A minibinder against an L,D-transpeptidase catalytic domain

An arginine on one of the target's strands meets the starting binder in two ways, lying against an aromatic ring and forming hydrogen bonds with the backbone near the binder's C-terminus. The target is an L,D-TPase catalytic domain-containing protein from Verrucomicrobiota, possibly represented here by a single domain, and its partner is a minibinder of 63 residues. All structures and binding effects described here are computed, not measured.

Target sequence: MSGPIDTVSFWDEGSASGEPFIRISLKEQKAKFYKGGTLVGISKISSGREGYNTPPGKYKILQKNADHISNIYGVWKTPDGTVVNDDVDLRKQPVPPPGLIYEGAPMPNFMRITTGGVGMHAGYIPGYPASHGCIRMPEKMSQVFFENVSIGTQVIVDP

Starting binder: MMKMTYKEVAKVIVAMLKKKGIQFAEDAMEESLEENSEEVEIMKAKGATGQDLLDYLSSVSGI

Backbone model:
Amino acid sequence: MSGPIDTVSFWDEGSASGEPFIRISLKEQKAKFYKGGTLVGISKISSGREGYNTPPGKYKILQKNADHISNIYGVWKTPDGTVVNDDVDLRKQPVPPPGLIYEGAPMPNFMRITTGGVGMHAGYIPGYPASHGCIRMPEKMSQVFFENVSIGTQVIVDP
Amino acid sequence: MMKMTYKEVAKVIVAMLKKKGIQFAEDAMEESLEENSEEVEIMKAKGATGQDLLDYLSSVSGI
Repeated sequence: MSGPIDTVSFWDEGSASGEPFIRISLKEQKAKFYKGGTLVGISKISSGREGYNTPPGKYKILQKNADHISNIYGVWKTPDGTVVNDDVDLRKQPVPPPGLIYEGAPMPNFMRITTGGVGMHAGYIPGYPASHGCIRMPEKMSQVFFENVSIGTQVIVDP
Repeated sequence: MMKMTYKEVAKVIVAMLKKKGIQFAEDAMEESLEENSEEVEIMKAKGATGQDLLDYLSSVSGI
């Protein structure tokens, strides 16, 4: 879910056409979508929190997967379904505590920008950086971005 | 996989992903293999399949 009421995000491409391009501002927590240099949409985002900062840089879309499930980030849960820890990072703690199992976080409409697993996807948007480094977006915005990018679409991440 | 270059291995893995409806850039897959080459070479020497390598990359790179 996207969190509080979203007064930022919109999509209005009108007759705009041309090469898709995404510019993300970590300071503003917004992602801007352009077609042929024309701004066609803005999405509210939530990027990586302290300790998991989303790296600024020039990227391109490396992977698209509508139904991605994280093999790294997720939850520890009991077999009967009770979530014990919702902030799991298997790179830091690869072995489940006794009696617990790993369940990977869903990352709908995943659009990867780094080989290390940073990308954009649908997720909770509290209005500040809160993720493990990925760029979370409202579900509807992630879907429209996903539908409008291809492998190789440029993505610039500004501080 | 033992005698294949990373470029050739990447093409196999990307084709496997495409069959599952997952688009992935070949040059990014090659880069992921290169970034993890120490373990990938061990796995190739032990007869790892493309699926074995994909499973490994999924665990370390979240593919």

The arginine is the target's Arg112, and the ring belongs to the binder's Phe24. The binder loop from Ile22 to Ala25 follows the target strand from Leu62 to Asn65, joined to it by backbone hydrogen bonds. Helix 2 of the binder faces target Thr115, while the end of helix 3 and the tail reach target His68, Arg91 and Arg112. Each candidate carries swaps in the binder and is compared with the reference, the best design up to that point.

(1) Gln23Thr lowers predicted affinity relative to the reference and is set aside. Gln23 pairs its backbone with target Lys64 and rests against both that residue and target Ile151. With threonine, no reliable bound arrangement emerges, perhaps because a short, branched side chain cannot cover the same surface.

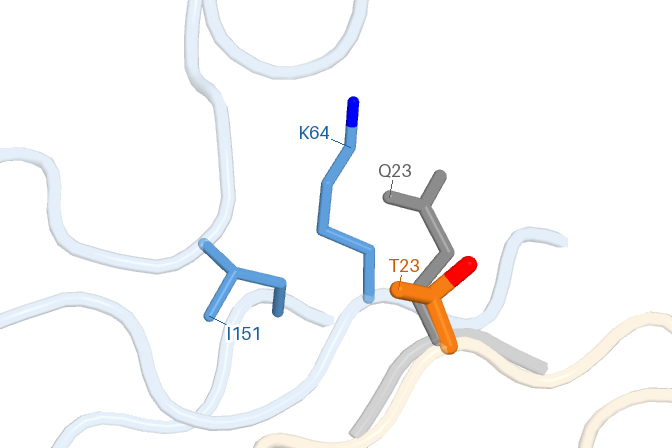
Gln23Thr beside target Lys64 and Ile151, with the old side chain in gray, the new one in orange and target residues in blue. In every panel, a dashed line is a polar contact in that particular model; a bond that most other predictions lack is treated as absent in the text.

(2) According to the prediction, Ser58Gly makes the binder better at holding the target, and this candidate becomes the reference. Serine at this helix 3 position only grazes target Asn71, and glycine grazes Asn71 and Ile72. So small a change in contact does not explain the gain.

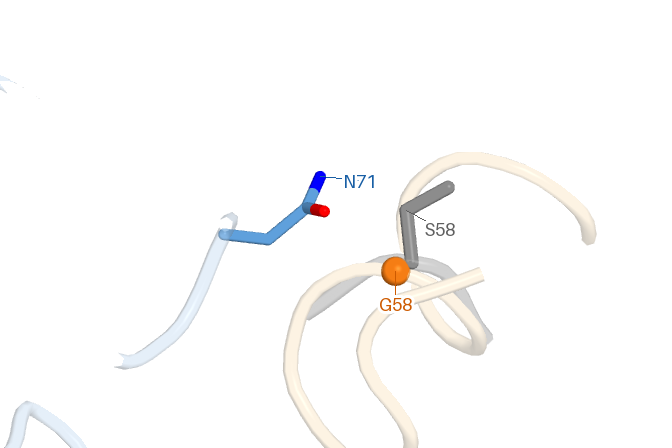
Ser58Gly next to target Asn71.

(3) Modelled binding with Ile22Thr and Glu31Ala holds about level, and the reference stays. Thr22 keeps isoleucine's contact with target Asn65 but loses Gln63, and the binder's neighbouring Gln23 stops packing against target Lys64. Ala31 scarcely reaches target Thr115, on which glutamate rests. These contacts appear dispensable in this setting.

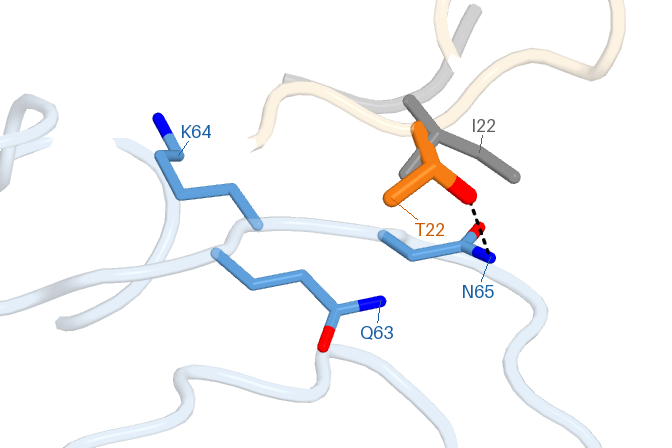
Ile22Thr with target Gln63, Lys64 and Asn65.

(4) Val60Trp with Ser61His greatly diminishes computed affinity, and neither swap is kept. In the reference, Val60 lightly touches target Ile72 and Arg91, and the backbone of Ser61 hydrogen-bonds to target Arg112. The candidate cannot be placed with confidence. Two bulky rings may crowd the end of helix 3, although their effects cannot be separated.

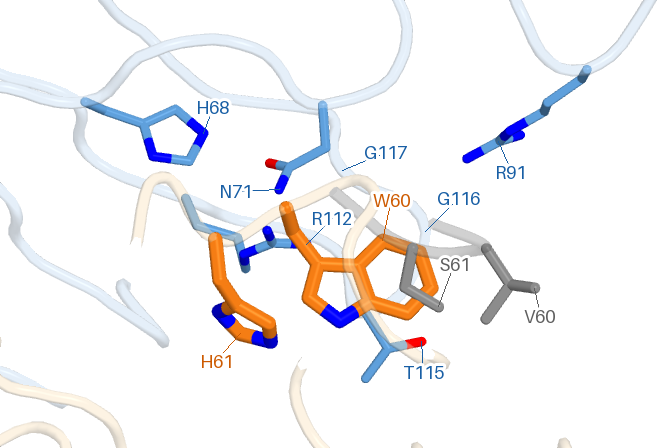
Ser61His and Val60Trp laid onto the reference pose, among target residues including Arg91, Arg112 and Thr115.

(5) Ile22Thr and Ile63Ser are predicted to make the binder far worse at holding the target, so both are dropped. Beforehand, Ile22 lies against target Gln63 and Asn65, and the binder's terminal Ile63 brushes target His68, Asn71 and Arg112; afterwards, no dependable complex is found. Since Thr22 is tolerated in candidate 3, suspicion falls on losing the hydrophobic terminal side chain, though that swap is not isolated.

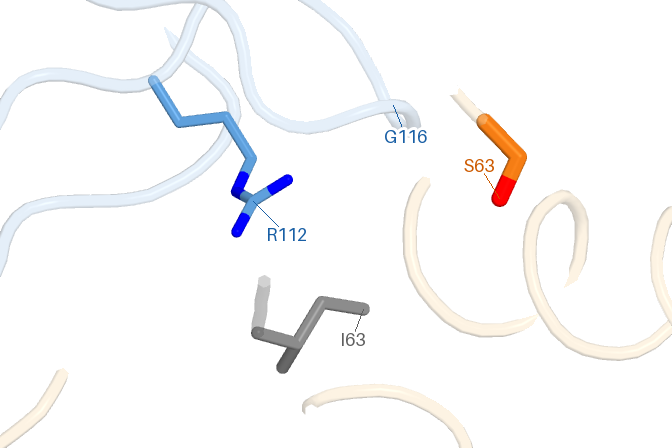
Ile63Ser laid onto the reference pose, near target Arg112 and Gly116.

(6) With Gly50Ala, Gly58Ser, Ser61Asn and Ile63Leu, predicted binding worsens, and the reference stands. Position 50 has no stable target contact in either form, and Ser58 loses glycine's faint touch on target Ile72. Asn61 retains the backbone bond to target Arg112 and adds packing against Thr115 and Gly116, while Leu63 adds a marginal contact with target Gln63. The added contacts do not account for the decline, to which reversing the swap of candidate 2 may contribute.

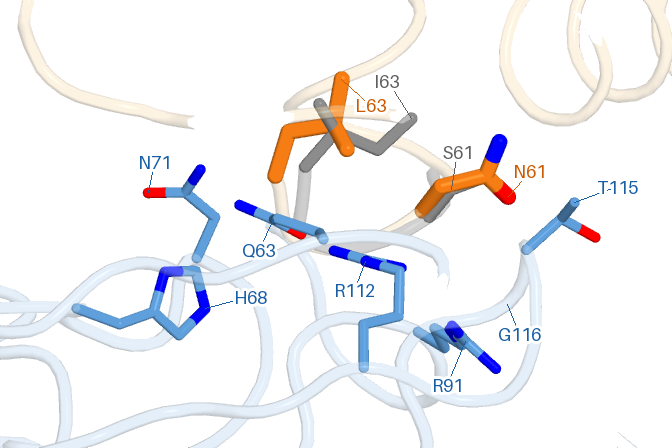
Ser61Asn and Ile63Leu among target residues including Gln63, Arg112, Thr115 and Gly116.

(7) Ile22Met sharply reduces expected affinity and is discarded. Isoleucine's packing against target Gln63 and Asn65 gives way to a complex of uncertain geometry. Methionine is also hydrophobic, but it is longer, more flexible and unbranched. The tolerance of threonine in candidate 3 suggests that branching close to the backbone matters more here than hydrophobicity.

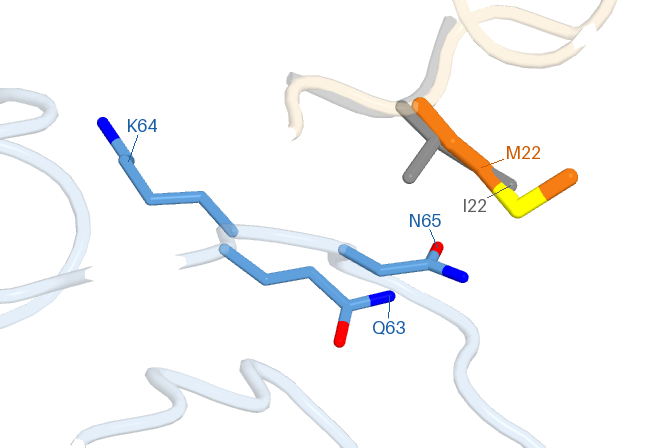
Ile22Met beside target Gln63, Lys64 and Asn65.

(8) In the prediction, Ala25Val and Glu35Leu leave the binder much less able to hold the target, and neither is retained. Ala25 sits against target Leu62 and pairs with its backbone, while Glu35 hydrogen-bonds to target Thr115. The candidate has no well-defined placement. Valine may crowd the backbone pairing, and leucine's side chain cannot form a hydrogen bond, so either could be responsible.

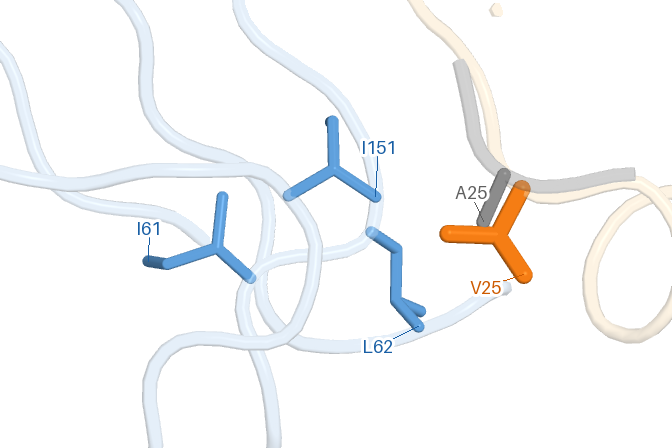
Ala25Val with target Ile61, Leu62 and Ile151.

(9) Computed binding with Ile22Val holds, leaving the reference unchanged. Valine meets target Gln63 and Asn65 just as isoleucine does. It is one carbon smaller but also β-branched, which supports the inferred preference for that shape.

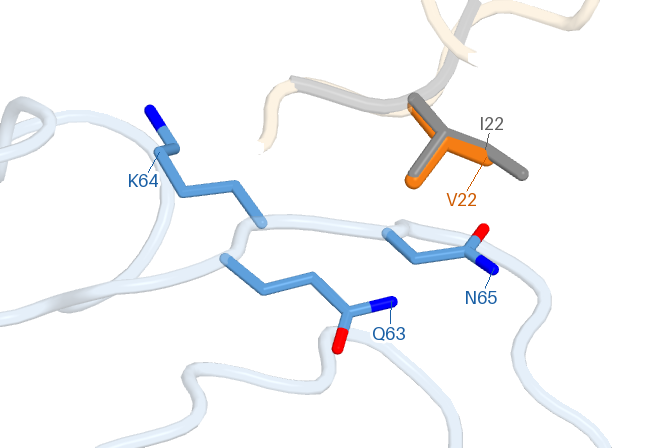
Ile22Val near target Gln63, Lys64 and Asn65.

(10) Phe24Met with Glu35Arg diminishes predicted affinity, and the pair is set aside. Phe24 contacts target Gln63 and Arg112, whereas methionine keeps only Gln63. Arg35 still hydrogen-bonds to target Thr115, but the binder's Glu31 no longer packs there. Aromatic rings interact favorably with arginine's flat, charged group, so losing that contact is a plausible cause, as is the disturbance on helix 2.

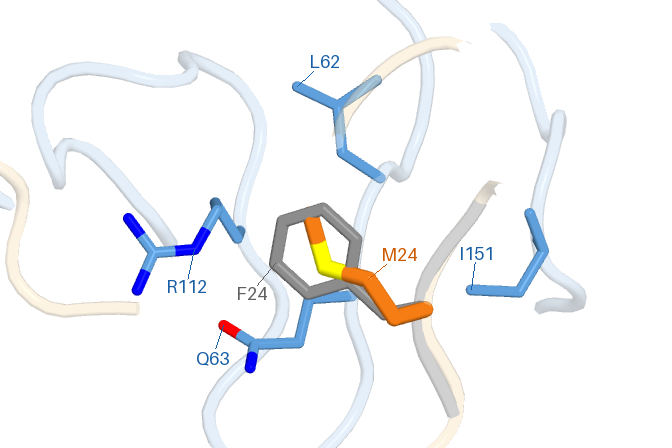
Phe24Met with target Leu62, Gln63, Arg112 and Ile151.

(11) According to the prediction, Ser32Ile and Ser61Thr make the binder far better at holding the target, and both enter the reference. Ser32 hardly reaches target Thr115, whereas isoleucine settles against it, offering a nonpolar surface suited to threonine's methyl group. Thr61 preserves serine's backbone bond to target Arg112. The new packing is the visible difference, but the gain belongs to the pair.

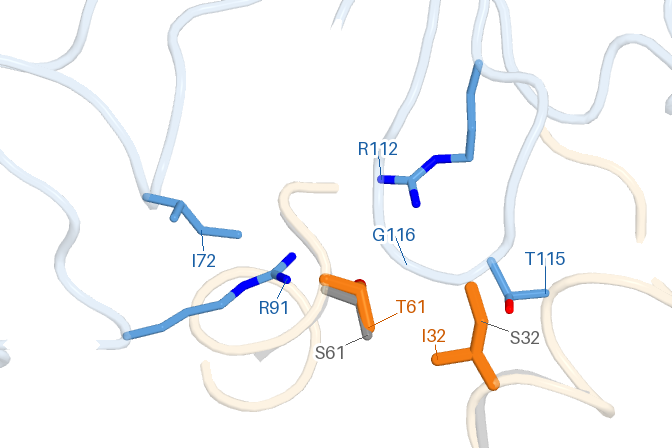
Ser61Thr and Ser32Ile among target residues including Arg112, Thr115 and Gly116.

(12) With Gln23Val, Phe24Tyr, Glu31Leu and Val60Trp, modelled binding worsens severely, and all four are rejected. In the reference, Gln23 engages target Lys64 and Ile151, Phe24 meets target Gln63 and Arg112, Glu31 rests on target Thr115, and the Val60 backbone bonds to target Arg91. The candidate yields no trustworthy arrangement. No single swap can be blamed, although branching at 23 and tryptophan at 60 recall candidates 1 and 4.

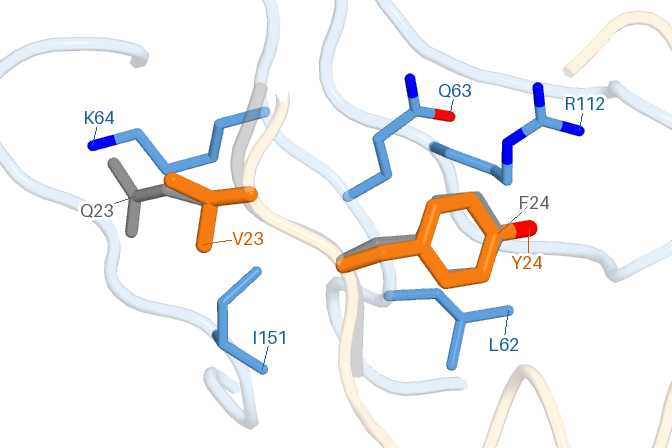
Gln23Val and Phe24Tyr with target Leu62, Gln63, Lys64, Arg112 and Ile151.

(13) Ile13Leu, Ala15Lys, Glu39Arg and Gly58Ser together lower computed affinity, so the reference remains. The first three positions make no lasting target contact before or after. Ser58 replaces glycine's light contacts with a backbone hydrogen bond to target Asn71. The interface therefore offers no clear explanation, and effects on the binder's own fold or charge remain possible.

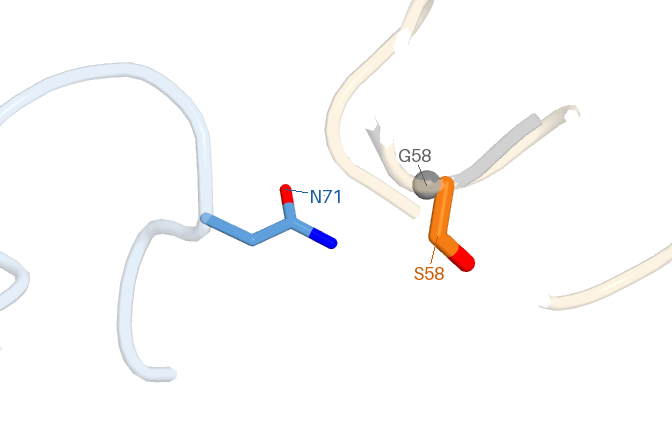
Gly58Ser next to target Asn71.

(14) Ala28Arg and Gly62Asn are expected to make the binder worse at holding the target, and the candidate is not kept. Arg28 lies against target Leu62 as alanine does, and the binder's Phe24 now joins it there. Asn62 keeps glycine's backbone bonds to target His68 and Arg112, adds hydrogen bonds to His68, Ser70 and the Gly117 backbone, and contacts Ile72. These gains leave the loss unexplained, though arginine's bulk and charge may be costly beside a leucine.

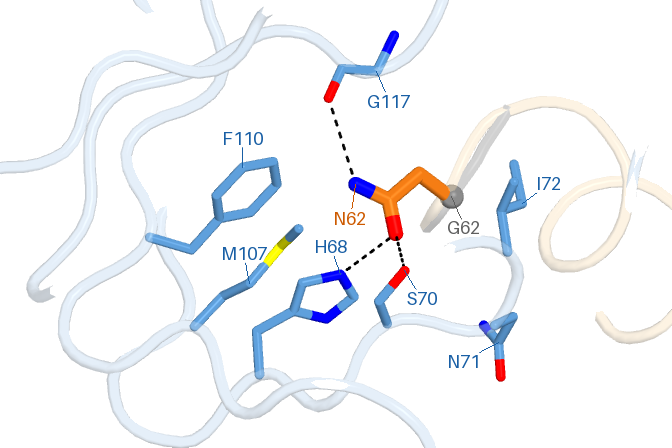
Gly62Asn among target residues including His68, Ser70, Ile72 and Gly117.

(15) Predicted binding with Glu31Gln holds, and the reference is retained. Glutamine rests on target Thr115 as the similarly shaped glutamate does, suggesting that this contact needs no negative charge.

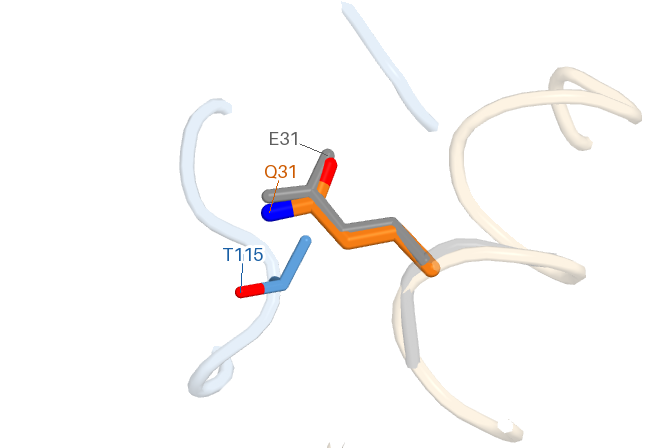
Glu31Gln beside target Thr115.

(16) Ile22Val, Glu31Gln, Gly58Ser and Gly62Asn together improve predicted affinity, and all are adopted. Val22 and Gln31 preserve the earlier contacts, and Ser58 meets target Asn71 more fully than glycine, although the binder's Ile63 loses a backbone bond to that residue. Asn62 again supplements its backbone bonds with hydrogen bonds to target His68, Ser70 and the backbone of Gly117, against which it also packs. Its amide can both donate and accept, which suits these polar loops. Because the first two swaps are neutral alone, Asn62 is a plausible source of the gain, but its effect cannot be separated from Ser58 or from the combination.

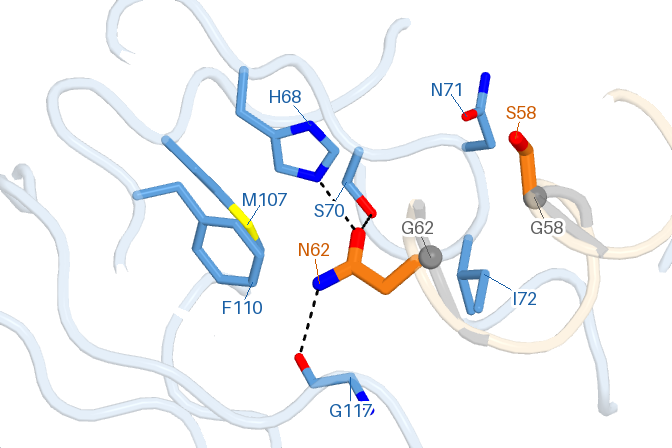
Gly62Asn and Gly58Ser among target residues including His68, Ser70, Asn71 and Gly117.

Candidate 16 is the best design overall, with a confidently modelled interface and far better predicted binding than the start. It carries Ile22Val, Glu31Gln, Ser32Ile, Ser61Thr and Gly62Asn, with position 58 restored to serine.

Final binder: MMKMTYKEVAKVIVAMLKKKGVQFAEDAMEQILEENSEEVEIMKAKGATGQDLLDYLSSVTNI

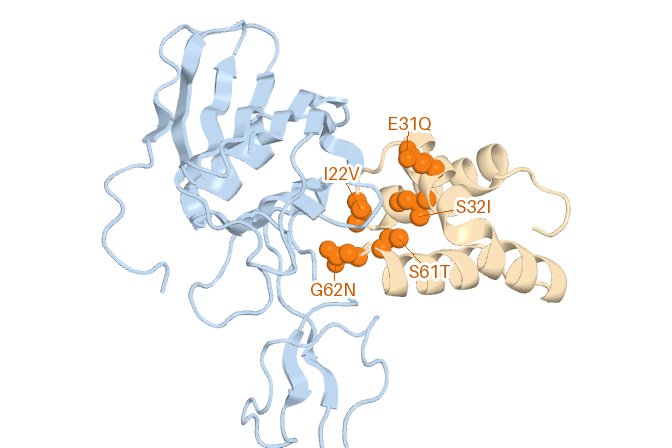
The final complex, with the target in pale blue, the binder in pale orange and side chains that differ from the start as orange spheres.

Against this target, the predictions favor a binder loop that pairs through the backbones of positions 23 and 25 with target Lys64 and Leu62. Within that loop they favor isoleucine or valine at 22, glutamine at 23, phenylalanine at 24 against target Arg112, and alanine at 25. On helix 2, the favored pattern is alanine at 28, with target Thr115 met by a hydrophobic residue at 32, a hydrogen-bonding glutamate at 35, and either glutamate or glutamine at 31. Near the C-terminus, it is threonine at 61 and asparagine at 62, both bonded through their backbones to target Arg112, with the asparagine also reaching target His68, Ser70 and Gly117. Position 58 stays small, as glycine or serine depending on context.

The predictions argue most directly against methionine at 22 and threonine at 23. They also disfavor bulky rings at 60 and 61, larger residues at 25 and 28, replacement of Phe24, and serine at 63. These latter warnings, like the preferences at 32, 35, 61 and 62, rest on combined swaps and are correspondingly less certain.